Interviewer: What surface does this antibody Fv cover?

Designer: A helical patch and adjoining loops on a bacterial HTH arsR-type domain-containing protein, where charged side chains surround a few nonpolar ones. All structures and binding effects here are predictions from modelled interfaces, not measurements.

Interviewer: The target reads: MPHDDDAVWRALANPLRRAILDVLRTGPRTTGELVEALETSRHVVMQHLGVLREADLVLVEPRGRKRVNHLNPVPIQQIHQRWVAHYEENWAAALVGLKHAVEGAGQEDEDVG

The starting Fv reads: VH: EVQLQQSGAELVKAGASVKLSCPASGLDFTDVFLHWVKQRPEQGLEWIGRIDLYDGDTKFDPKFQGKATITADTSSNTAYLQLSSLTSEDTAVYYCARFSAVRERYWGQGTTLTVSS VL: DIQMTQSSSSFSVSLGDRVTITCKATEDIAGALAWYQQKPGSAPRLLISGGTTLDTGVPSRFSGSGSGKDYTLSITSLQTEDVATYYCQQHLNLPATFGGGTKLEIK

Predicted complex (target, then binder):
């Protein structure tokens, strides 16, 4: 889907939606189970689940009369690969450089005249 | 104004049953969860179970399966805890607690149950 | 079932102290944690819900923090009225289990 990044960022920019995803990280939940765990109104949870579904962060499994909400981690993994992983590579290079500087100090003793 | 006014203290013989009530004034029962909590003398809090007043669904700690029954009457705004086959282990204060989706969390004052031999 | 452990059953404290009470879950509870204060002869009083949200009317010297399995209640500048027993409770899964309690006592 084109420009799914924007929908994912908007969906993540709300503390209750992040709390919903955190609960779903521990396992799939019905809407009622989410209401109970988050102690907020059913209407509010359903509204936020709508936003999360539109961002493809939540998938719904029909189970008889109930609907079970599942975390879909794929859009978050795509953000990680596009943005966060690039910055982690920079930190790794910096840490390798620091390691070499610390280890190299002992080897440079022989340079002093 | 929301009030969880629990029934008064009970003295009951071992082997009998008791039904404790938690009437609540001024609230819509259909969008809340009502929990029952046990506290033995000088002990901590034990979760017994709760009823979802939206659909009447009940859940219990396995320790209370077969001991406790939770019901509610939405026409009278009253929830009930029934305890069966009472023993001295059931001597405790029993609290009802309402957890609401709109930041209203109220506890009843507790009902003291004493089980005599 | 998720079990909740409070690391200390009691603390000896002095007025004005900073007090930290910890609560550990056996499983990740995703921030679904409440803290309660209970004084003898009274029902528990909610202090904090969702791990960090201060209930209405609770003094700002109380705060909650933590994530995953590990949660903390902090009291800055302890007052006389804060002497009580404190319980954590997880509300992610049923049974909604309580910690064993931590009693604060004045030295």
């Amino acid at each position: 889907m084109p420009h799914d990044d924007d929908a994912v960022w908007r969906a993540l920019a709300n503390p209750l939606r992040r709390a919903i995803l955190d609960v779903l990280r521990t396992g799939p939940r019905t809407t009622g189970e989410l209401v109970e765990a988050l102690e907020t109104s059913r209407h509010v949870v359903m509204q936020h689940l709508g936003v999360l579904r539109e961002a493809d962060l939540v998938l719904v499994e029909p189970r008889g009369r109930k609907r079970v909400n599942h975390l879909n981690p794929v859009p978050i993994q795509q953000i990680h690969q596009r943005w966060v992983a690039h910055y982690e590579e920079n930190w790794a290079a910096a840490l390798v450089g620091l390691k070499h500087a610390v280890e190299g100090a002992g080897q440079e003793d022989e340079d002093v005249g | 104004e929301v009030q969880l006014q629990q029934s008064g203290a009970e003295l009951v013989k071992a082997g009998a049953s008791v039904k404790l009530s938690c009437p609540a004034s001024g609230l819509d029962f259909t969008d809340v969860f009502l929990h029952w909590v046990k506290q033995r003398p000088e002990q901590g809090l034990e979760w017994i179970g709760r009823i979802d007043l939206y659909d009447g669904d009940t859940k219990f700690d396995p320790k209370f399966q077969g001991k406790a029954t939770i019901t509610a009457d939405t026409s009278s705004n009253t929830a009930y805890l029934q305890l069966s086959s009472l023993t001295s282990e059931d001597t405790a204060v029993y609290y009802c607690a309402r957890f609401s989706a709109v930041r209203e969390r109220y506890w009843g004052q507790g009902t003291t149950l004493t089980v005599s031999s | 079932d998720i079990q909740m452990t409070q690391s200390s059953s009691s603390f000896s404290v002095s007025l004005g102290d900073r007090v930290t009470i910890t609560c550990k879950a056996t499983e990740d509870i995703a921030g679904a944690l409440a803290w309660y204060q209970q004084k003898p002869g009274s029902a528990p009083r909610l202090l904090i819900s969702g791990g960090t949200t201060l209930d209405t009317g609770v003094p700002s010297r109380f705060s909650g923090s933590g994530s995953g399995k590990d949660y903390t209640l902090s009291i800055t500048s302890l007052q006389t009225e804060d002497v009580a027993t404190y319980y954590c409770q997880q509300h992610l899964n049923l049974p909604a289990t309580f910690g064993g309690g931590t009693k604060l006592e004045i030295k």

Numbering is sequential along each chain, and residues not marked heavy or light are the target's. What about heavy R50Y + light A32F?

Designer: Heavy R50 forms a salt bridge with E36, and light A32 grazes A37. The variant comes out behind in the prediction. The phenylalanine packs against V23, A37 and L38, but that probably cannot repay losing both the E36 bridge and light D28's bridge to R25.

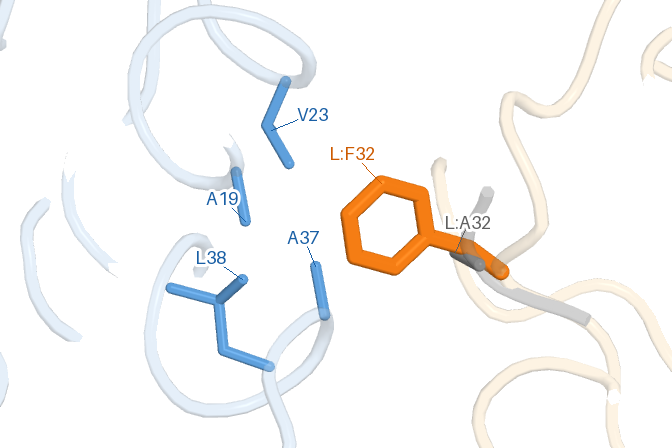
Light A32F beside A19, V23, A37 and L38, with the old side chain gray, the new orange and target residues blue. In every panel, a dashed line is a polar contact in that particular model; the description keeps to bonds found in a majority of the models.

Interviewer: Heavy Y54M + light L94F?

Designer: Heavy Y54 rests on R42, light L94 on E36. Predicted binding is reduced. Methionine finds no stable partner, phenylalanine only brushes E36, and heavy R50 loses its bridge, any of which could be responsible.

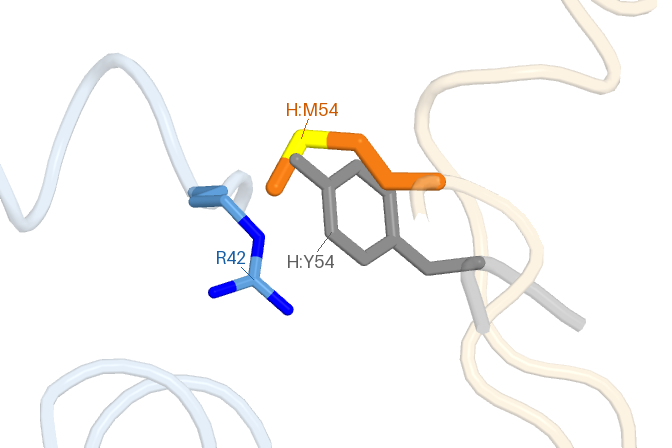
Heavy Y54M near R42.

Interviewer: Heavy D31E + light A32I?

Designer: The old residues just reach S41 and A37, respectively. This pair is computed to be favorable and becomes the incumbent. Heavy E31 lies against S41, and light I32 against V23 and A37. Longer side chains plausibly close small gaps, though neither can be credited alone.

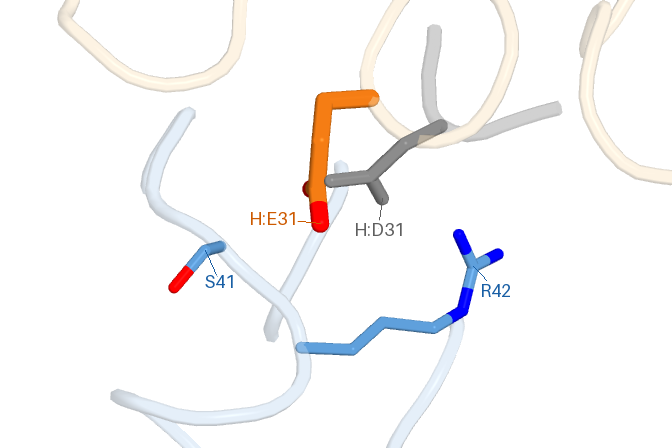
Heavy D31E with S41 and R42.

Interviewer: On that background, heavy R103K + light I32L?

Designer: Heavy R103 skims L38 and E39, while light I32 covers V23 and A37. Predicted binding is unchanged, so the incumbent stays. Lysine settles against E39 and leucine adds L38, perhaps offsetting packing lost at light D28, H91 and L92.

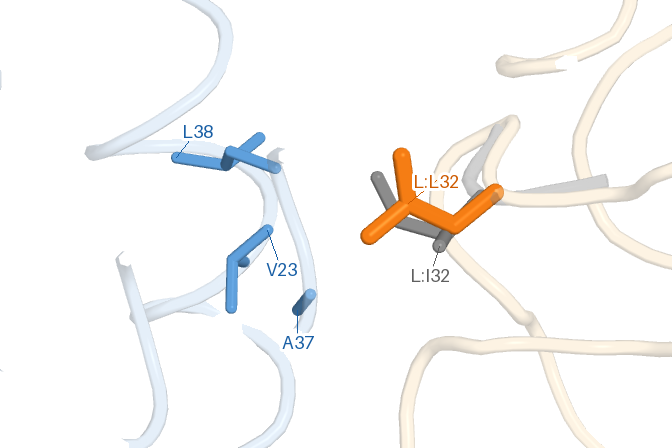
Light I32L among V23, A37 and L38.

Interviewer: How about heavy F33S + heavy D52Y?

Designer: Heavy F33 sits against E36, and heavy D52 forms a salt bridge with R42. The change is predicted to be damaging. Both replacements make only glancing contact, so the likely cost is losing an aromatic surface and a charge pair together.

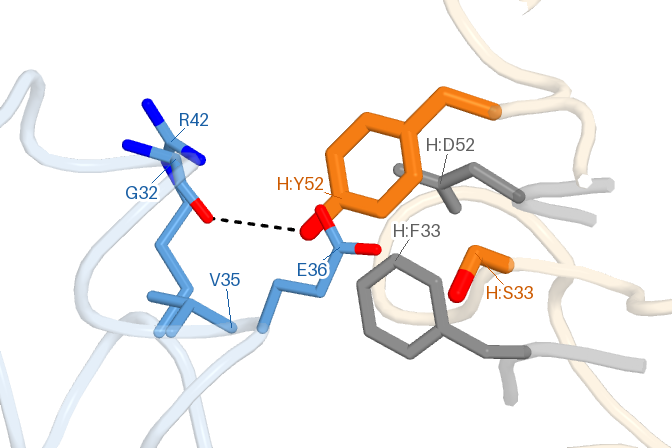
Heavy F33S + heavy D52Y with G32, V35, E36 and R42.

Interviewer: Heavy V102Y + heavy R105Y?

Designer: In CDR-H3, heavy V102 grazes E39 and heavy R105 bridges to it. This is computed to be unfavorable. Heavy Y102 meets T40 and heavy Y105 hydrogen-bonds to E39, while heavy A101 loses its packing against T40. A neutral hydrogen bond probably substitutes poorly for pairing opposite charges.

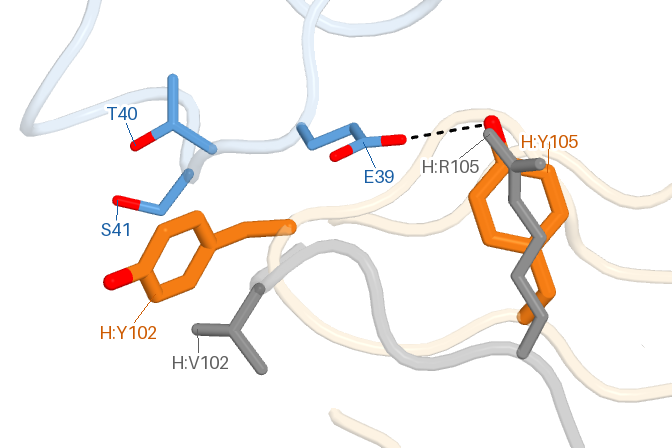
Heavy V102Y + heavy R105Y beside E39, T40 and S41.

Interviewer: Heavy A101T + heavy E104P?

Designer: Heavy A101 touches T40 and S41, with a backbone hydrogen bond to T40; heavy E104 has no lasting target contact. The variant comes out ahead in the prediction and is the new incumbent. Threonine keeps only the T40 packing and proline stays off the target, so contacts don't explain it. Proline might steady the loop.

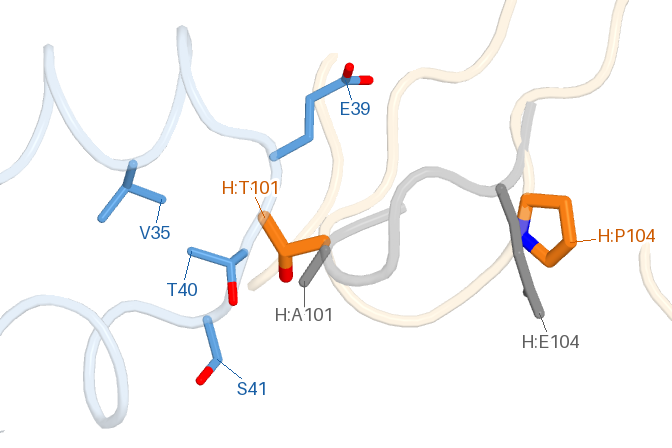
Heavy A101T + heavy E104P with V35, E39, T40 and S41.

Interviewer: From there, heavy T30A + heavy T101A?

Designer: Heavy T30 hydrogen-bonds to R42 through its backbone, and heavy T101 contacts T40. The pair is predicted to be tolerated, but isn't kept. The R42 bond disappears while heavy A101 regains S41, possibly an even trade.

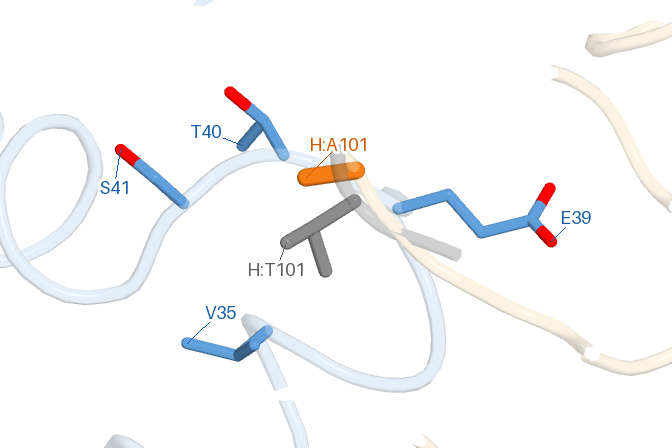
Heavy T101A near V35, E39, T40 and S41.

Interviewer: Heavy R103E + light G31N?

Designer: Neither position consistently touches the target in the incumbent. Together the mutations are predicted to be harmful. The glutamate hydrogen-bonds to T40, but heavy T101 loses T40, light A30 loses V23 and light L92 loses R29, suggesting a shifted fit.

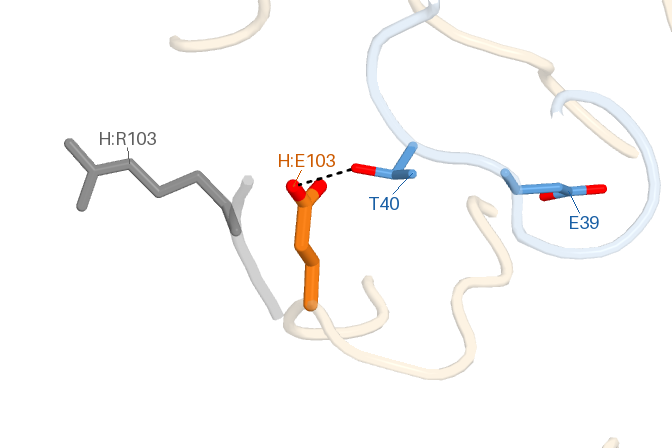
Heavy R103E by E39 and T40, with the old binder overlaid on the new pose.

Interviewer: And heavy T101A + heavy R103E?

Designer: The threonine lies against T40; the arginine has no regular partner. Predicted binding is about the same, and the incumbent remains. Alanine still meets T40 and glutamate makes no stable contact, so the interface seems little altered.

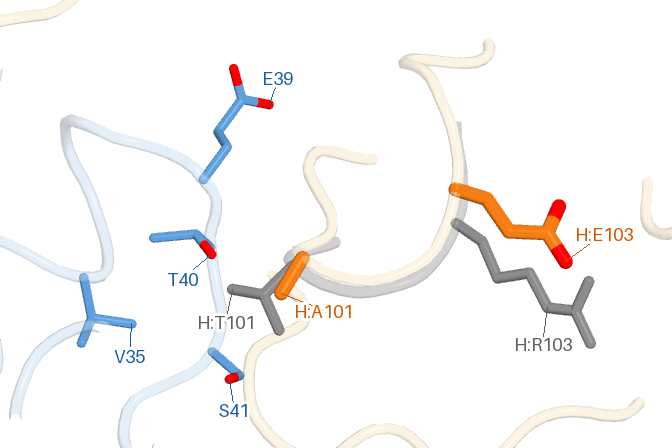
Heavy T101A + heavy R103E with V35, E39, T40 and S41.

Interviewer: Heavy R50Q + light L94F?

Designer: Heavy R50 bridges to E36, which light L94 now only brushes. The variant falls behind in the prediction. Both new residues scarcely reach E36. Heavy H35 gains a hydrogen bond there and heavy D57 a bridge to K66, apparently too little to replace the arginine's charge pairing.

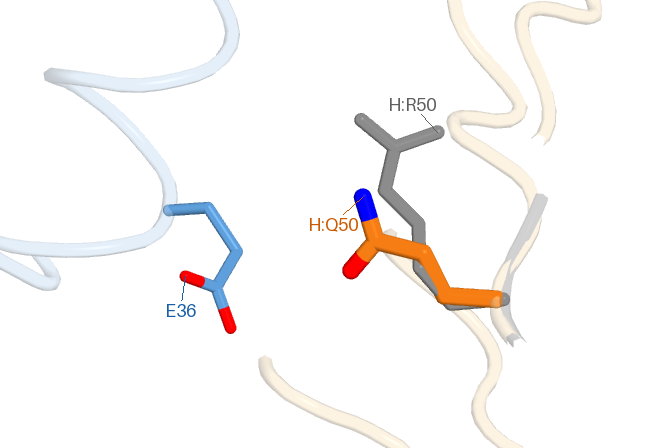
Heavy R50Q by E36, with the old binder overlaid on the new pose.

Interviewer: What of heavy F33Y + light N93E?

Designer: Heavy F33 leans on E36, and light N93 hydrogen-bonds to R29. Predicted binding is reduced. Tyrosine keeps the packing and glutamate forms a salt bridge with R29, but light L92 loses its R29 contact. That loss, or the cost of burying polar groups, may outweigh the bridge.

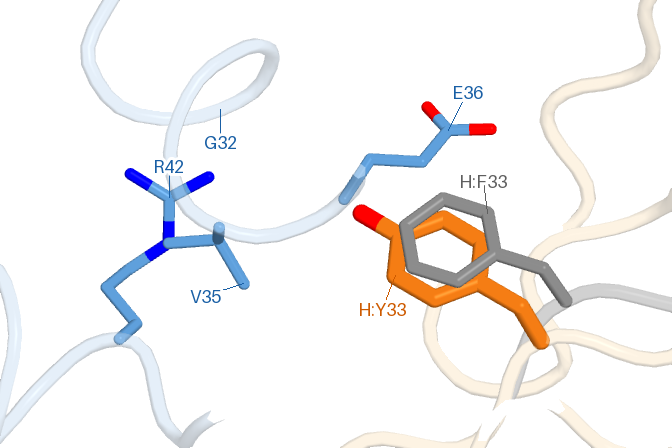
Heavy F33Y amid G32, V35, E36 and R42.

Interviewer: Heavy T101A + light G31N?

Designer: Heavy T101 touches T40, and light G31 has no settled contact. This is predicted to be harmless, with no gain to carry forward. Alanine retains T40 and asparagine stays uninvolved, which probably explains the tie.

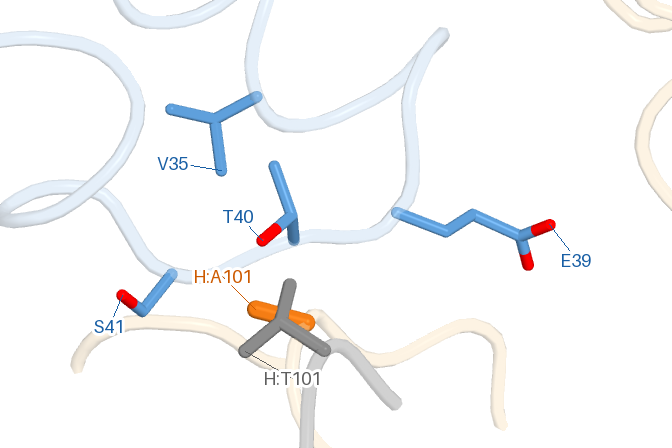
Heavy T101A alongside V35, E39, T40 and S41.

Interviewer: Heavy T30N + light L92F?

Designer: Heavy T30 makes its backbone bond to R42, and light L92 nestles among V23, T26 and R29. The pair is computed to be strongly unfavorable. Asparagine preserves the bond, but phenylalanine loses R29, light D28 loses its R25 bridge and T26 packing, and light A30 leaves D22. The bulky ring may push CDR-L1 away.

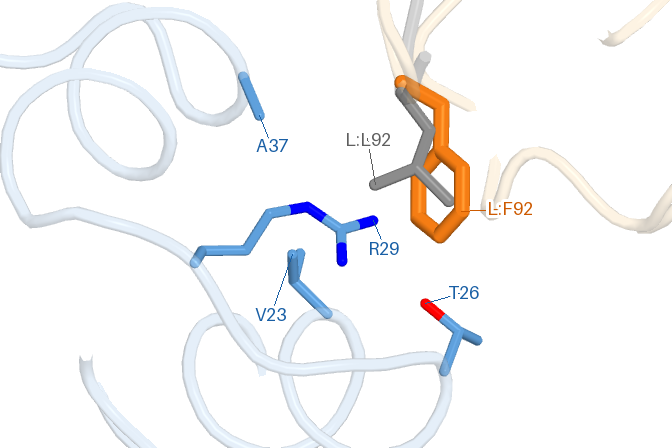
Light L92F with V23, T26, R29 and A37.

Interviewer: Heavy T101A + heavy R105H?

Designer: The threonine rests on T40, and the arginine bridges to E39. The combination is predicted to be damaging. Alanine shifts to L38, histidine has no steady partner, and light I32 and H91 lose some packing. Heavy H35 and S100 gain hydrogen bonds to E39, yet the missing bridge likely dominates, since heavy T101A is tolerated elsewhere.

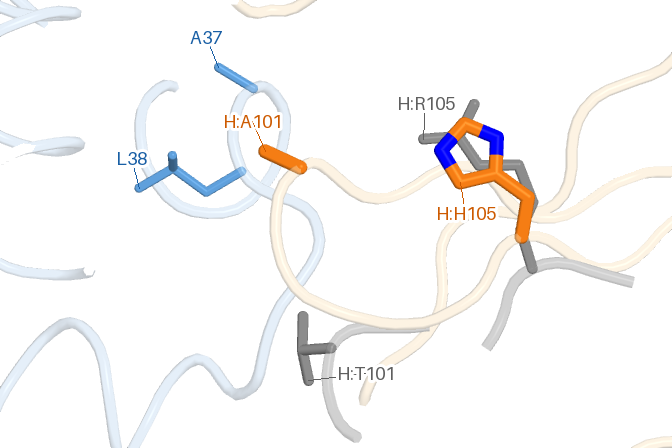
Heavy T101A + heavy R105H near A37 and L38, with the old binder overlaid on the new pose.

Interviewer: Which design is best overall?

Designer: The one carrying heavy D31E + heavy A101T + heavy E104P + light A32I. Its predicted binding is greatly improved over the start, and its interface is modelled with confidence.

Its sequence is: VH: EVQLQQSGAELVKAGASVKLSCPASGLDFTEVFLHWVKQRPEQGLEWIGRIDLYDGDTKFDPKFQGKATITADTSSNTAYLQLSSLTSEDTAVYYCARFSTVRPRYWGQGTTLTVSS VL: DIQMTQSSSSFSVSLGDRVTITCKATEDIAGILAWYQQKPGSAPRLLISGGTTLDTGVPSRFSGSGSGKDYTLSITSLQTEDVATYYCQQHLNLPATFGGGTKLEIK

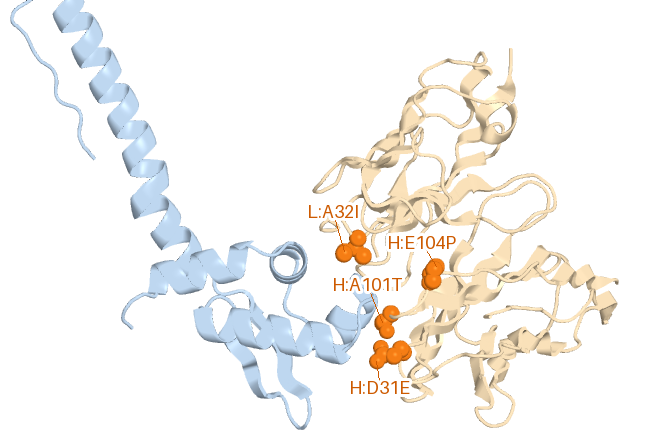
The final complex, with the target pale blue, the binder pale orange and side chains that differ from the start as orange spheres.

Interviewer: What does this target want from a binder?

Designer: The predictions favor matched charges: heavy R50 against E36, heavy R105 against E39, and light D28 against R25. Around V23 they favor medium aliphatic side chains, as at light I32 and L92. They also support keeping aromatic heavy F33 on E36 and heavy Y54 on R42, with neutral light N93 at R29. Heavy E31 and P104 are worth retaining, while heavy position 101 accepts alanine or threonine.

Because the mutations come in pairs, these individual preferences are inferences. The predictions argue against replacing either bridging arginine, putting phenylalanine at light 92 or 94, or adding a polar contact at the expense of existing packing.